User: The target is a DUF2344 domain-containing protein from Syntrophomonadaceae: MRLRVEYKVGPELRFLGNLDMINLMKRALRRADIPYALGGGYNPNVKLSMGTVLPVGVWGEREYFDLELKEYLQPNEFISKMNNTLPDNLKINQCMEINAKAPSLMKIINSACYSIVVNDTKKNLEQIVSQIINSKEIKVQGKGKKKNVIKDIRPGIYSINMLQTKDSVIINIWVSTGDEINVRYDELETVIIDFGLNKDNIVDLFRYGNFVKEGNYFYNPLEKVK

The starting design is a 90-residue minibinder: MTFEELLKKAEEKEKYFFKLAEELGKYPFSPERMQTEFYKRILAKYDEKYKSGKLTKEDLEELLNILDQMIEQEEKYLEKAKKEEEEEKK

In silico complex, binder last:
Amino acid sequence: MRLRVEYKVGPELRFLGNLDMINLMKRALRRADIPYALGGGYNPNVKLSMGTVLPVGVWGEREYFDLELKEYLQPNEFISKMNNTLPDNLKINQCMEINAKAPSLMKIINSACYSIVVNDTKKNLEQIVSQIINSKEIKVQGKGKKKNVIKDIRPGIYSINMLQTKDSVIINIWVSTGDEINVRYDELETVIIDFGLNKDNIVDLFRYGNFVKEGNYFYNPLEKVK
Amino acid sequence: MTFEELLKKAEEKEKYFFKLAEELGKYPFSPERMQTEFYKRILAKYDEKYKSGKLTKEDLEELLNILDQMIEQEEKYLEKAKKEEEEEKK
């Protein structure tokens, strides 16, 4: 049996690295008495596959992992058992059984929404957002290769939306994260600051969600189970 | 305004927002329509506060401000979607 799981990483856990999150989740599975499957060999590991790595310093509303079980467990029972034992800042939102042949999360997730909470006004931020959206290109220095590769991330910025609250503005930035264009959070943050956002006014940073984009449609990874 | 008057006004604005969101749902998806789902999650958080007895008068004042912005933006999304559909028919 294979489960695809959506979970929240609360703000207090935003500094956990990927390996630490994996180890925390493995401990939670044991404490919740989940019948997880193990890999073969001398050092058997939990058959747990994490979705897109959450950047250190950014907490997550809708993060994903796949888990193989050695026996059937009702998805609602999995949620109840896990949430009864998880710390308050780690919560299973929903999960479903997926086909054994379903593609990996890393293959299907190709977009995200990053949210930046800024102690400022929508009026002050409108020009910055407009300048980013109306740019023909936004060049950043890419990582990974020995040579300094300049990449254009503008095609990977789908939308920027603002919501003014009493004390702050929530800026939602919808981006490509797939193989064609991967807009990294650190690149995105640098660009917004370069366009005039005062970084000292940033009061919170989170990833609202990870999505499957097909043409003009955005799907929750649980809606695109194939 | 009293808590009850603010609550009634918020309920009327929520009803109107969901009507706009339903109509927008008849058009192809876009990032703007995914923003509509973000708005619905914000509203759900206030509903949870209400059901748990924790919703304050200050929460309702903030909710009304948020609803006004969400309605304005949803009307713009709907107007854009209608315009794009009509241009494709030409």

Where does it sit?

Advisor: Its second and third helices lie across target strands bearing N161, L163, N172, W174 and Y208, and a binder loop reaches target Y217. All structures and binding effects here are predictions, not experimental findings. Each variant is built on the best design so far, the reference.

User: Binder F38, in helix 2, rests against target I170, N172 and Y208. Does F38M leave binding intact?

Advisor: No, it is predicted to impair binding. No reliable pose emerges, but a flexible methionine may fill the ring's space poorly.

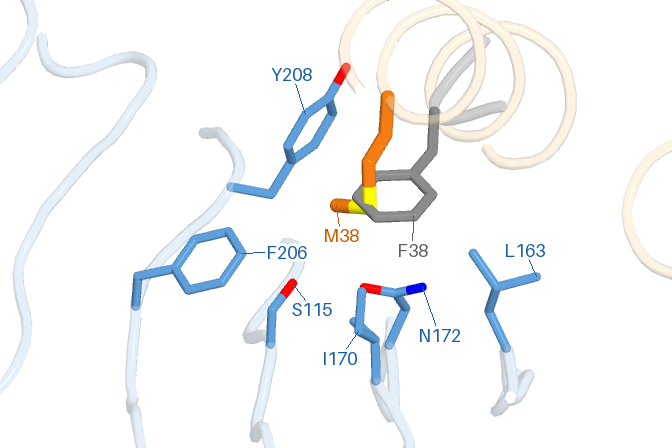
F38M near target I170, N172 and Y208, with the old side chain gray, the new one orange and target residues blue. Throughout, dashed lines are the polar contacts of just the one model drawn; the description keeps to bonds found in a majority of the models.

User: Binder Y77, in helix 3, hydrogen-bonds to target N161. How does Y77K compare with the reference?

Advisor: It probably underperforms by a wide margin. Its placement is uncertain; lysine may be unable to reproduce tyrosine's bond.

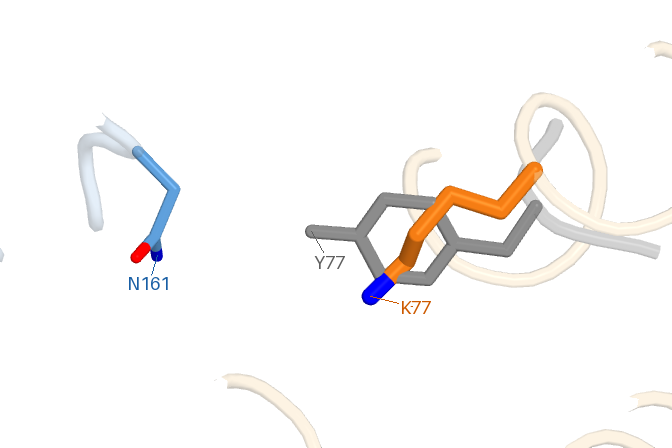
Y77K beside target N161.

User: Back at the ring touching target I170, what impact does F38H have?

Advisor: Strongly negative, most likely. The binder cannot be placed with confidence, and histidine is perhaps too polar for this patch.

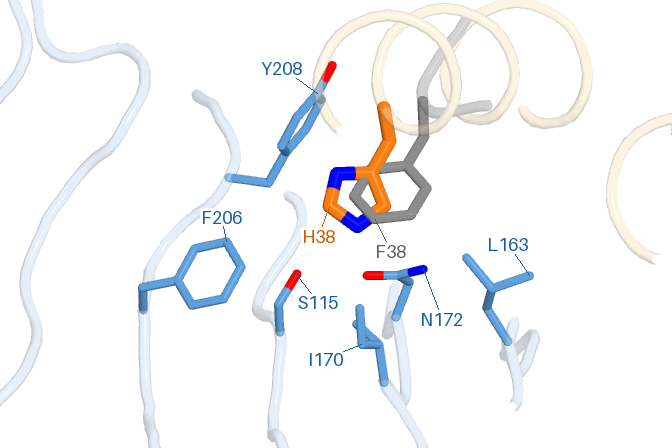
F38H near target I170, N172 and Y208.

User: Binder F29, in the loop, touches target Y217. Would F29P be a stronger or weaker candidate?

Advisor: Stronger, the predictions suggest, so it becomes the reference. Proline meets target Y219, and binder M70 gains contact with target L163. A stiffer loop may seat the binder better.

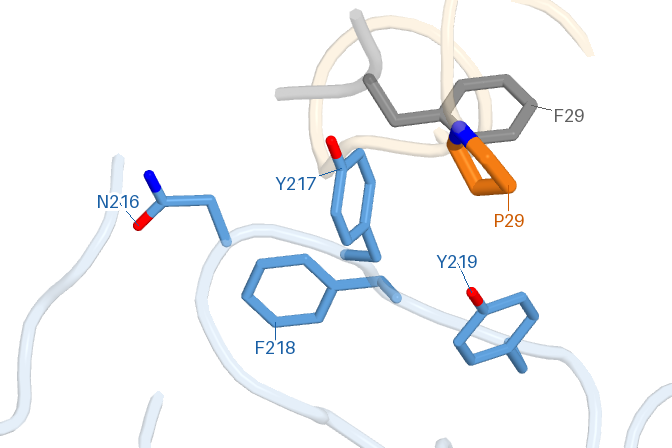
F29P with target N216, Y217, F218 and Y219.

User: Binder P29 now touches target Y219, while L24 in helix 1 has no stable contact. Does L24Q/P29H strengthen binding?

Advisor: Yes, predicted binding improves, and both mutations carry forward. H29 only grazes target N216, and binder P31 loses a contact with target W174, so the contacts don't explain the gain.

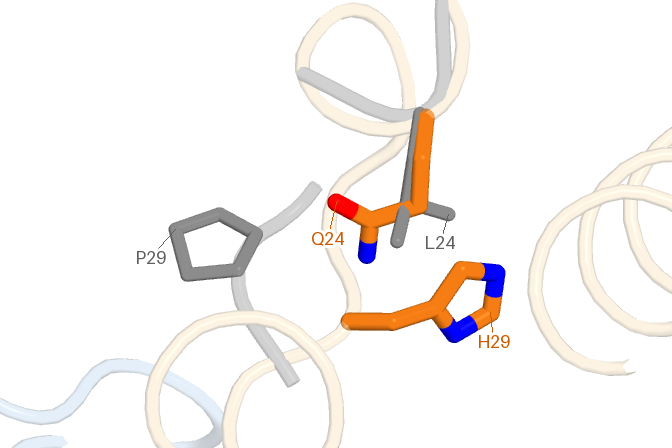
L24Q/P29H, with the old binder laid onto the new pose.

User: Binder I42, in helix 2, just brushes target L163. Does I42N leave binding intact?

Advisor: No, modelled binding suffers greatly. Asparagine skims target L163 and I170, possibly stranding a polar amide in greasy surroundings.

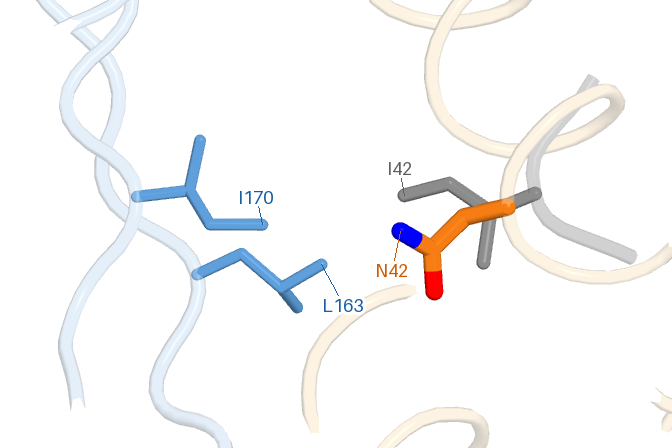
I42N near target L163 and I170.

User: In helix 2, binder Q35 touches target N161 and hydrogen-bonds to N172 and W174. Binder R41 bonds to target Y208, beside the like-charged R62. Evaluate Q35M/R41L.

Advisor: It probably falls far below the reference. Both positions retain some packing but lose their hydrogen bonds, as do binder N65 and Y77. Those losses plausibly outweigh any relief of charge repulsion.

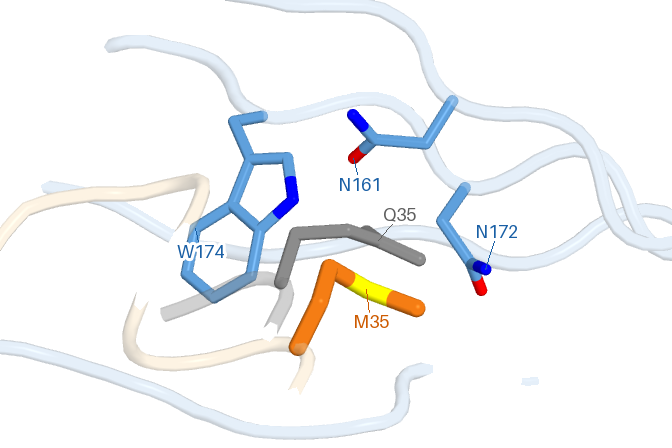
Q35M with target N161, N172 and W174.

User: In helix 3, binder Q69 lies against target L163 and Q164, bonding to the latter's backbone. Binder Q73 has no steady partner. What is the impact of Q69H/Q73L?

Advisor: Very negative, most likely, with no dependable pose. Losing the backbone bond could matter, but this pair cannot apportion blame.

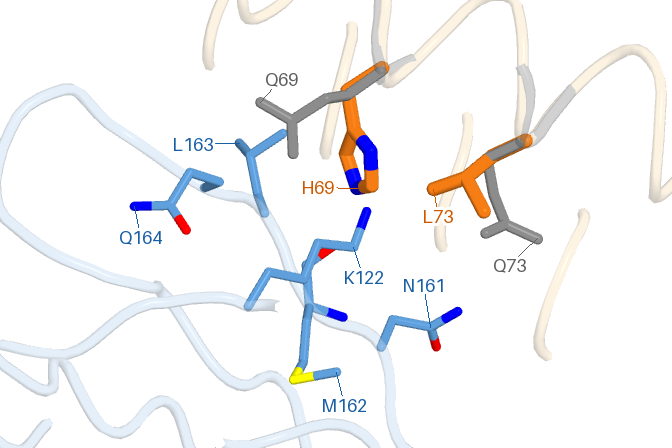
Q69H/Q73L laid onto the earlier pose, near target N161, L163 and Q164.

User: Would Q69M alone, replacing that same backbone-bonding glutamine, be stronger or weaker?

Advisor: Much weaker, by prediction. The pose is unresolved, but methionine offers similar length without an amide, suggesting that the hydrogen bond matters.

Before counting on that comparison, the glutamine at binder position 35 also bears on it.

User: Binder M34, in helix 2, contacts target W174, F211 and F218, while binder Q35 bonds to target N172 and W174. Does M34Y/Q35G strengthen binding?

Advisor: No, computed binding gets much weaker, with no convincing pose. Glycine removes the amide and may loosen the helix, though either mutation could be responsible.

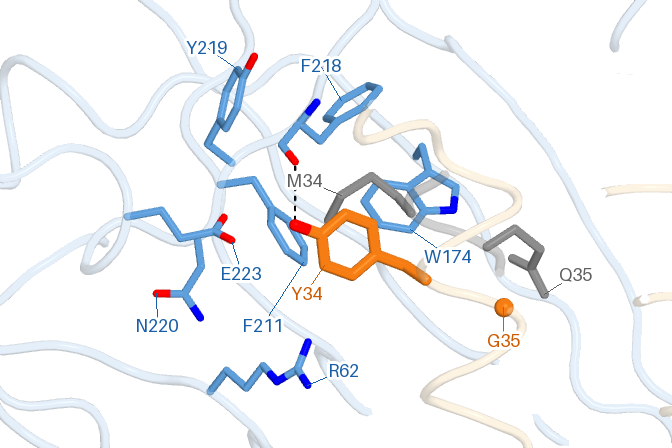
M34Y/Q35G near target W174, F211 and F218.

User: So where does Q69M, beside target Q164, leave the reference?

Advisor: Unchanged. Its large predicted loss comes from a single mutation, so it belongs to position 69 alone.

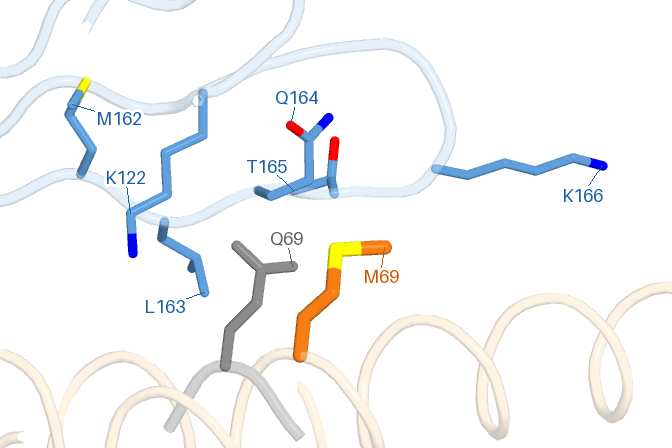
Q69M near target L163 and Q164.

User: Binder F38 sits against target I170, N172 and Y208. Binder E62, in helix 3, touches target T165 and bonds to K166's backbone. Does F38Y/E62K leave binding intact?

Advisor: No, it is expected to impair binding severely. No trustworthy pose results. The added hydroxyl may fit badly, or lysine may repel target K166.

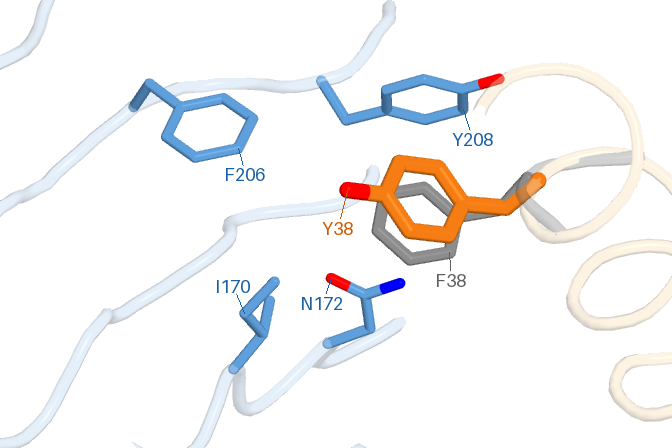
F38Y laid onto the earlier pose, with target I170, N172, F206 and Y208.

User: Binder P28, in the loop, leans on target Y217; binder K45, in helix 2, has no lasting contact. Evaluate P28M/K45Y.

Advisor: It probably matches the reference and isn't kept. M28 only brushes target Y217, Y45 finds no partner, and binder E58 gains a salt bridge to target K166. These changes may cancel out.

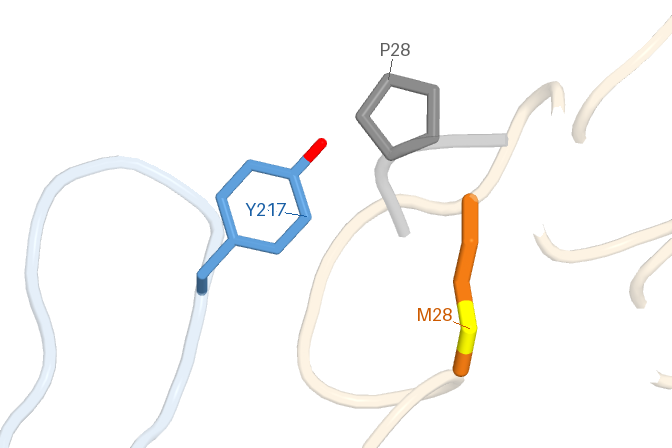
P28M beside target Y217.

User: How would you describe Q35V, which replaces the amide bonded to target N172 and W174?

Advisor: Sharply negative, most likely. Valine touches only target N161, and binder Y77 loses its bond there. A branched, nonpolar side chain presumably suits neither the helix nor these polar partners.

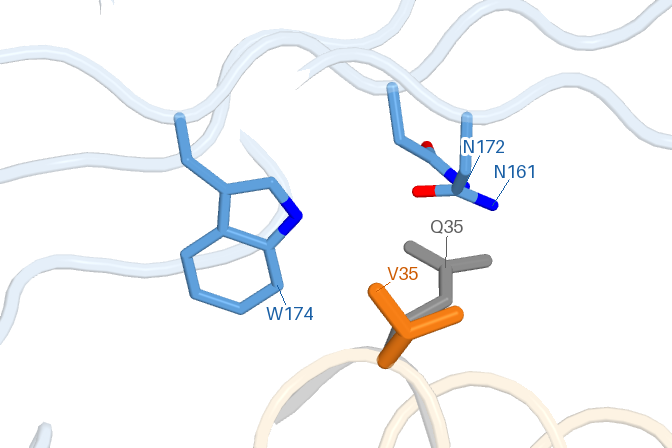
Q35V with target N161, N172 and W174.

User: Binder Q73 lacks a steady target contact. Would Q73L alone be stronger or weaker?

Advisor: Weaker, it seems from the prediction. Leucine makes only glancing contact with target N161, which leaves the loss unexplained.

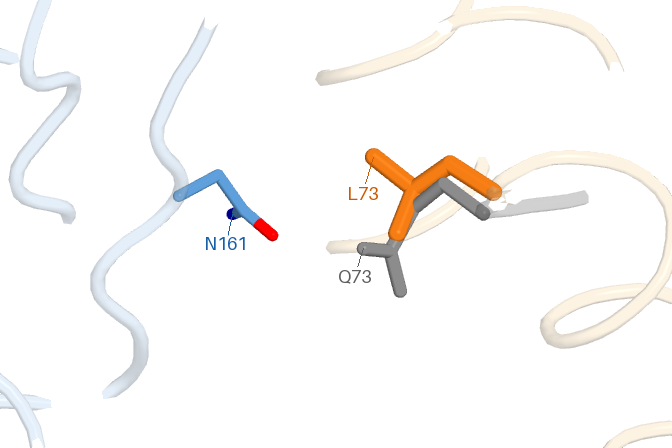
Q73L beside target N161.

User: Does K45V/Y77N strengthen binding? It replaces the binder's unengaged lysine and its tyrosine bonded to target N161.

Advisor: No, predicted binding gets weaker. Neither new residue holds a target contact. As with Y77K, the missing tyrosine bond may matter, though K45V could contribute.

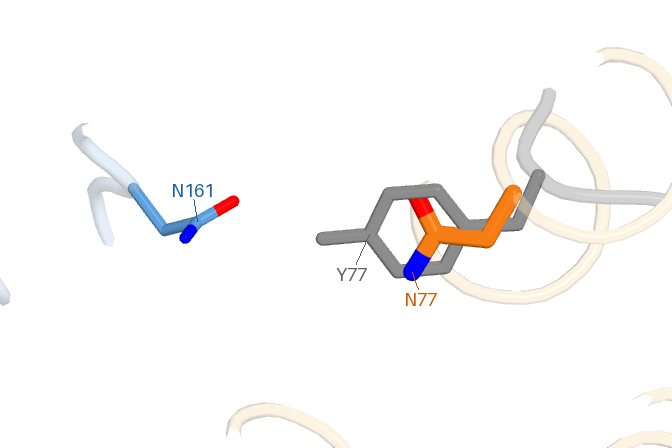
Y77N near target N161.

User: Q35N shortens the side chain bonded to target N172 and W174. Does it leave binding intact?

Advisor: No, modelled binding is impaired, though less than with valine. Asparagine still touches target N161 but makes neither bond, so the amide apparently needs glutamine's reach.

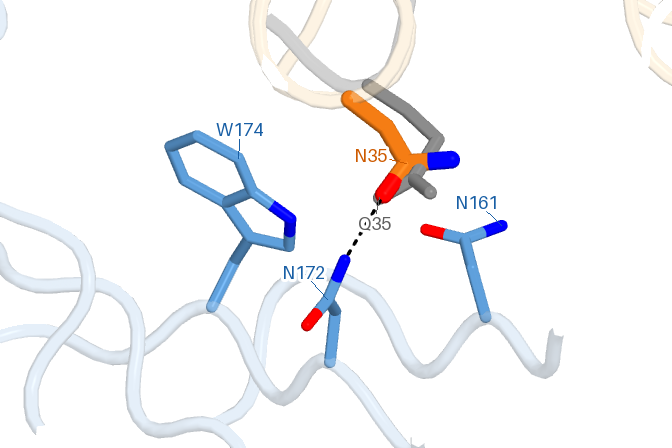
Q35N with target N161, N172 and W174.

User: Binder M34 nestles against target W174, F211 and F218, while binder Y46, also in helix 2, has no stable contact. Evaluate M34Y/Y46F.

Advisor: It probably outperforms the reference, and replaces it. Y34 keeps those contacts, adds target Y219, and hydrogen-bonds to target E223 and the backbones of F218 and N220. Binder E37 gains a salt bridge to target R62 and a bond to Y208. F46 stays unengaged, so Y34 is the likelier cause, though it isn't isolated. This also casts suspicion on glycine in M34Y/Q35G.

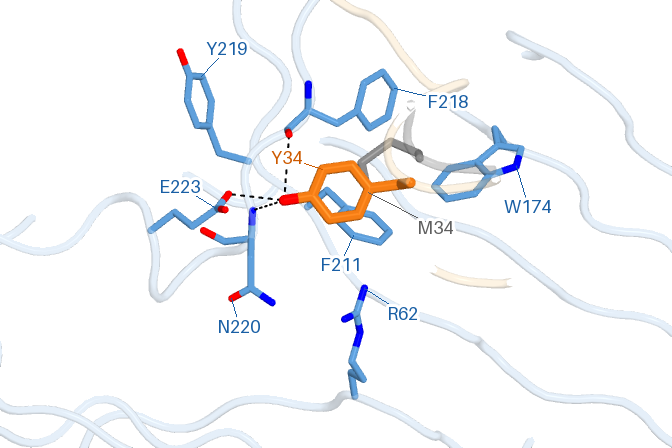
M34Y among target W174, F211, F218, Y219, N220 and E223.

User: Binder F38 now contacts target I170, N172, F206 and Y208. What impact does F38M have on this reference?

Advisor: Strongly negative, most likely. Methionine loses target I170, while binder Q35 and E37 lose their bonds to target W174 and Y208, respectively. Binder H29 gains contacts with target F218 and Y219, apparently too little to compensate. The ring may help position its neighbours.

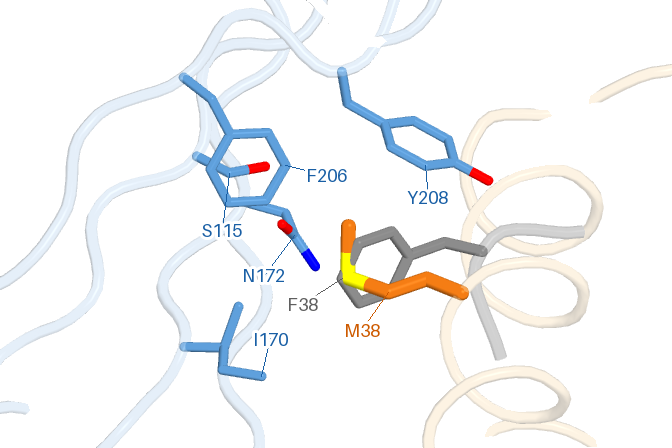
F38M with target I170, N172, F206 and Y208.

User: Which design comes out best overall?

Advisor: The one carrying L24Q/F29H/M34Y/Y46F, predicted to bind far better than the start: MTFEELLKKAEEKEKYFFKLAEEQGKYPHSPERYQTEFYKRILAKFDEKYKSGKLTKEDLEELLNILDQMIEQEEKYLEKAKKEEEEEKK

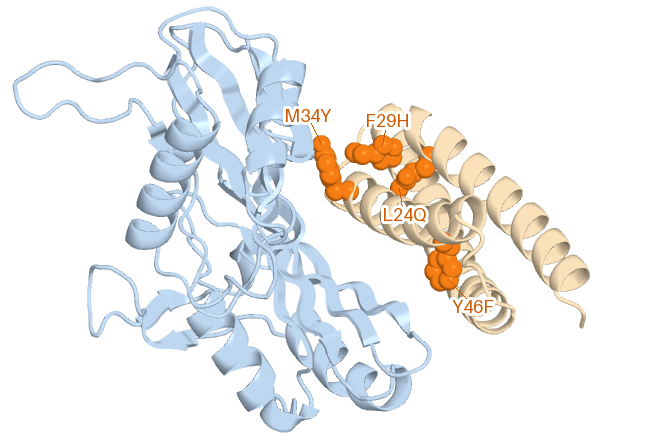
The final complex, with the target pale blue, the binder pale orange and side chains that differ from the start as orange spheres.

User: What does this target want from a binder?

Advisor: The predictions favor aromatic packing surrounded by well-placed hydrogen bonds. On binder helix 2, that means phenylalanine at 38 against target I170, F206 and Y208, and glutamine at 35 reaching target N172 and W174. Tyrosine at 34 probably suits the target's aromatic cluster because it both packs and bonds. On helix 3, they favor glutamine at 69 for the target's Q164 backbone and tyrosine at 77 for target N161. The binder loop at 28 and 29 is more tolerant.

They disfavor flexible or polar replacements for binder F38, shorter or nonpolar ones for Q35, and removing the bonding groups of Q69 or Y77. Even at the interface's edge, asparagine at binder position 42 and leucine at 73 are expected to weaken binding.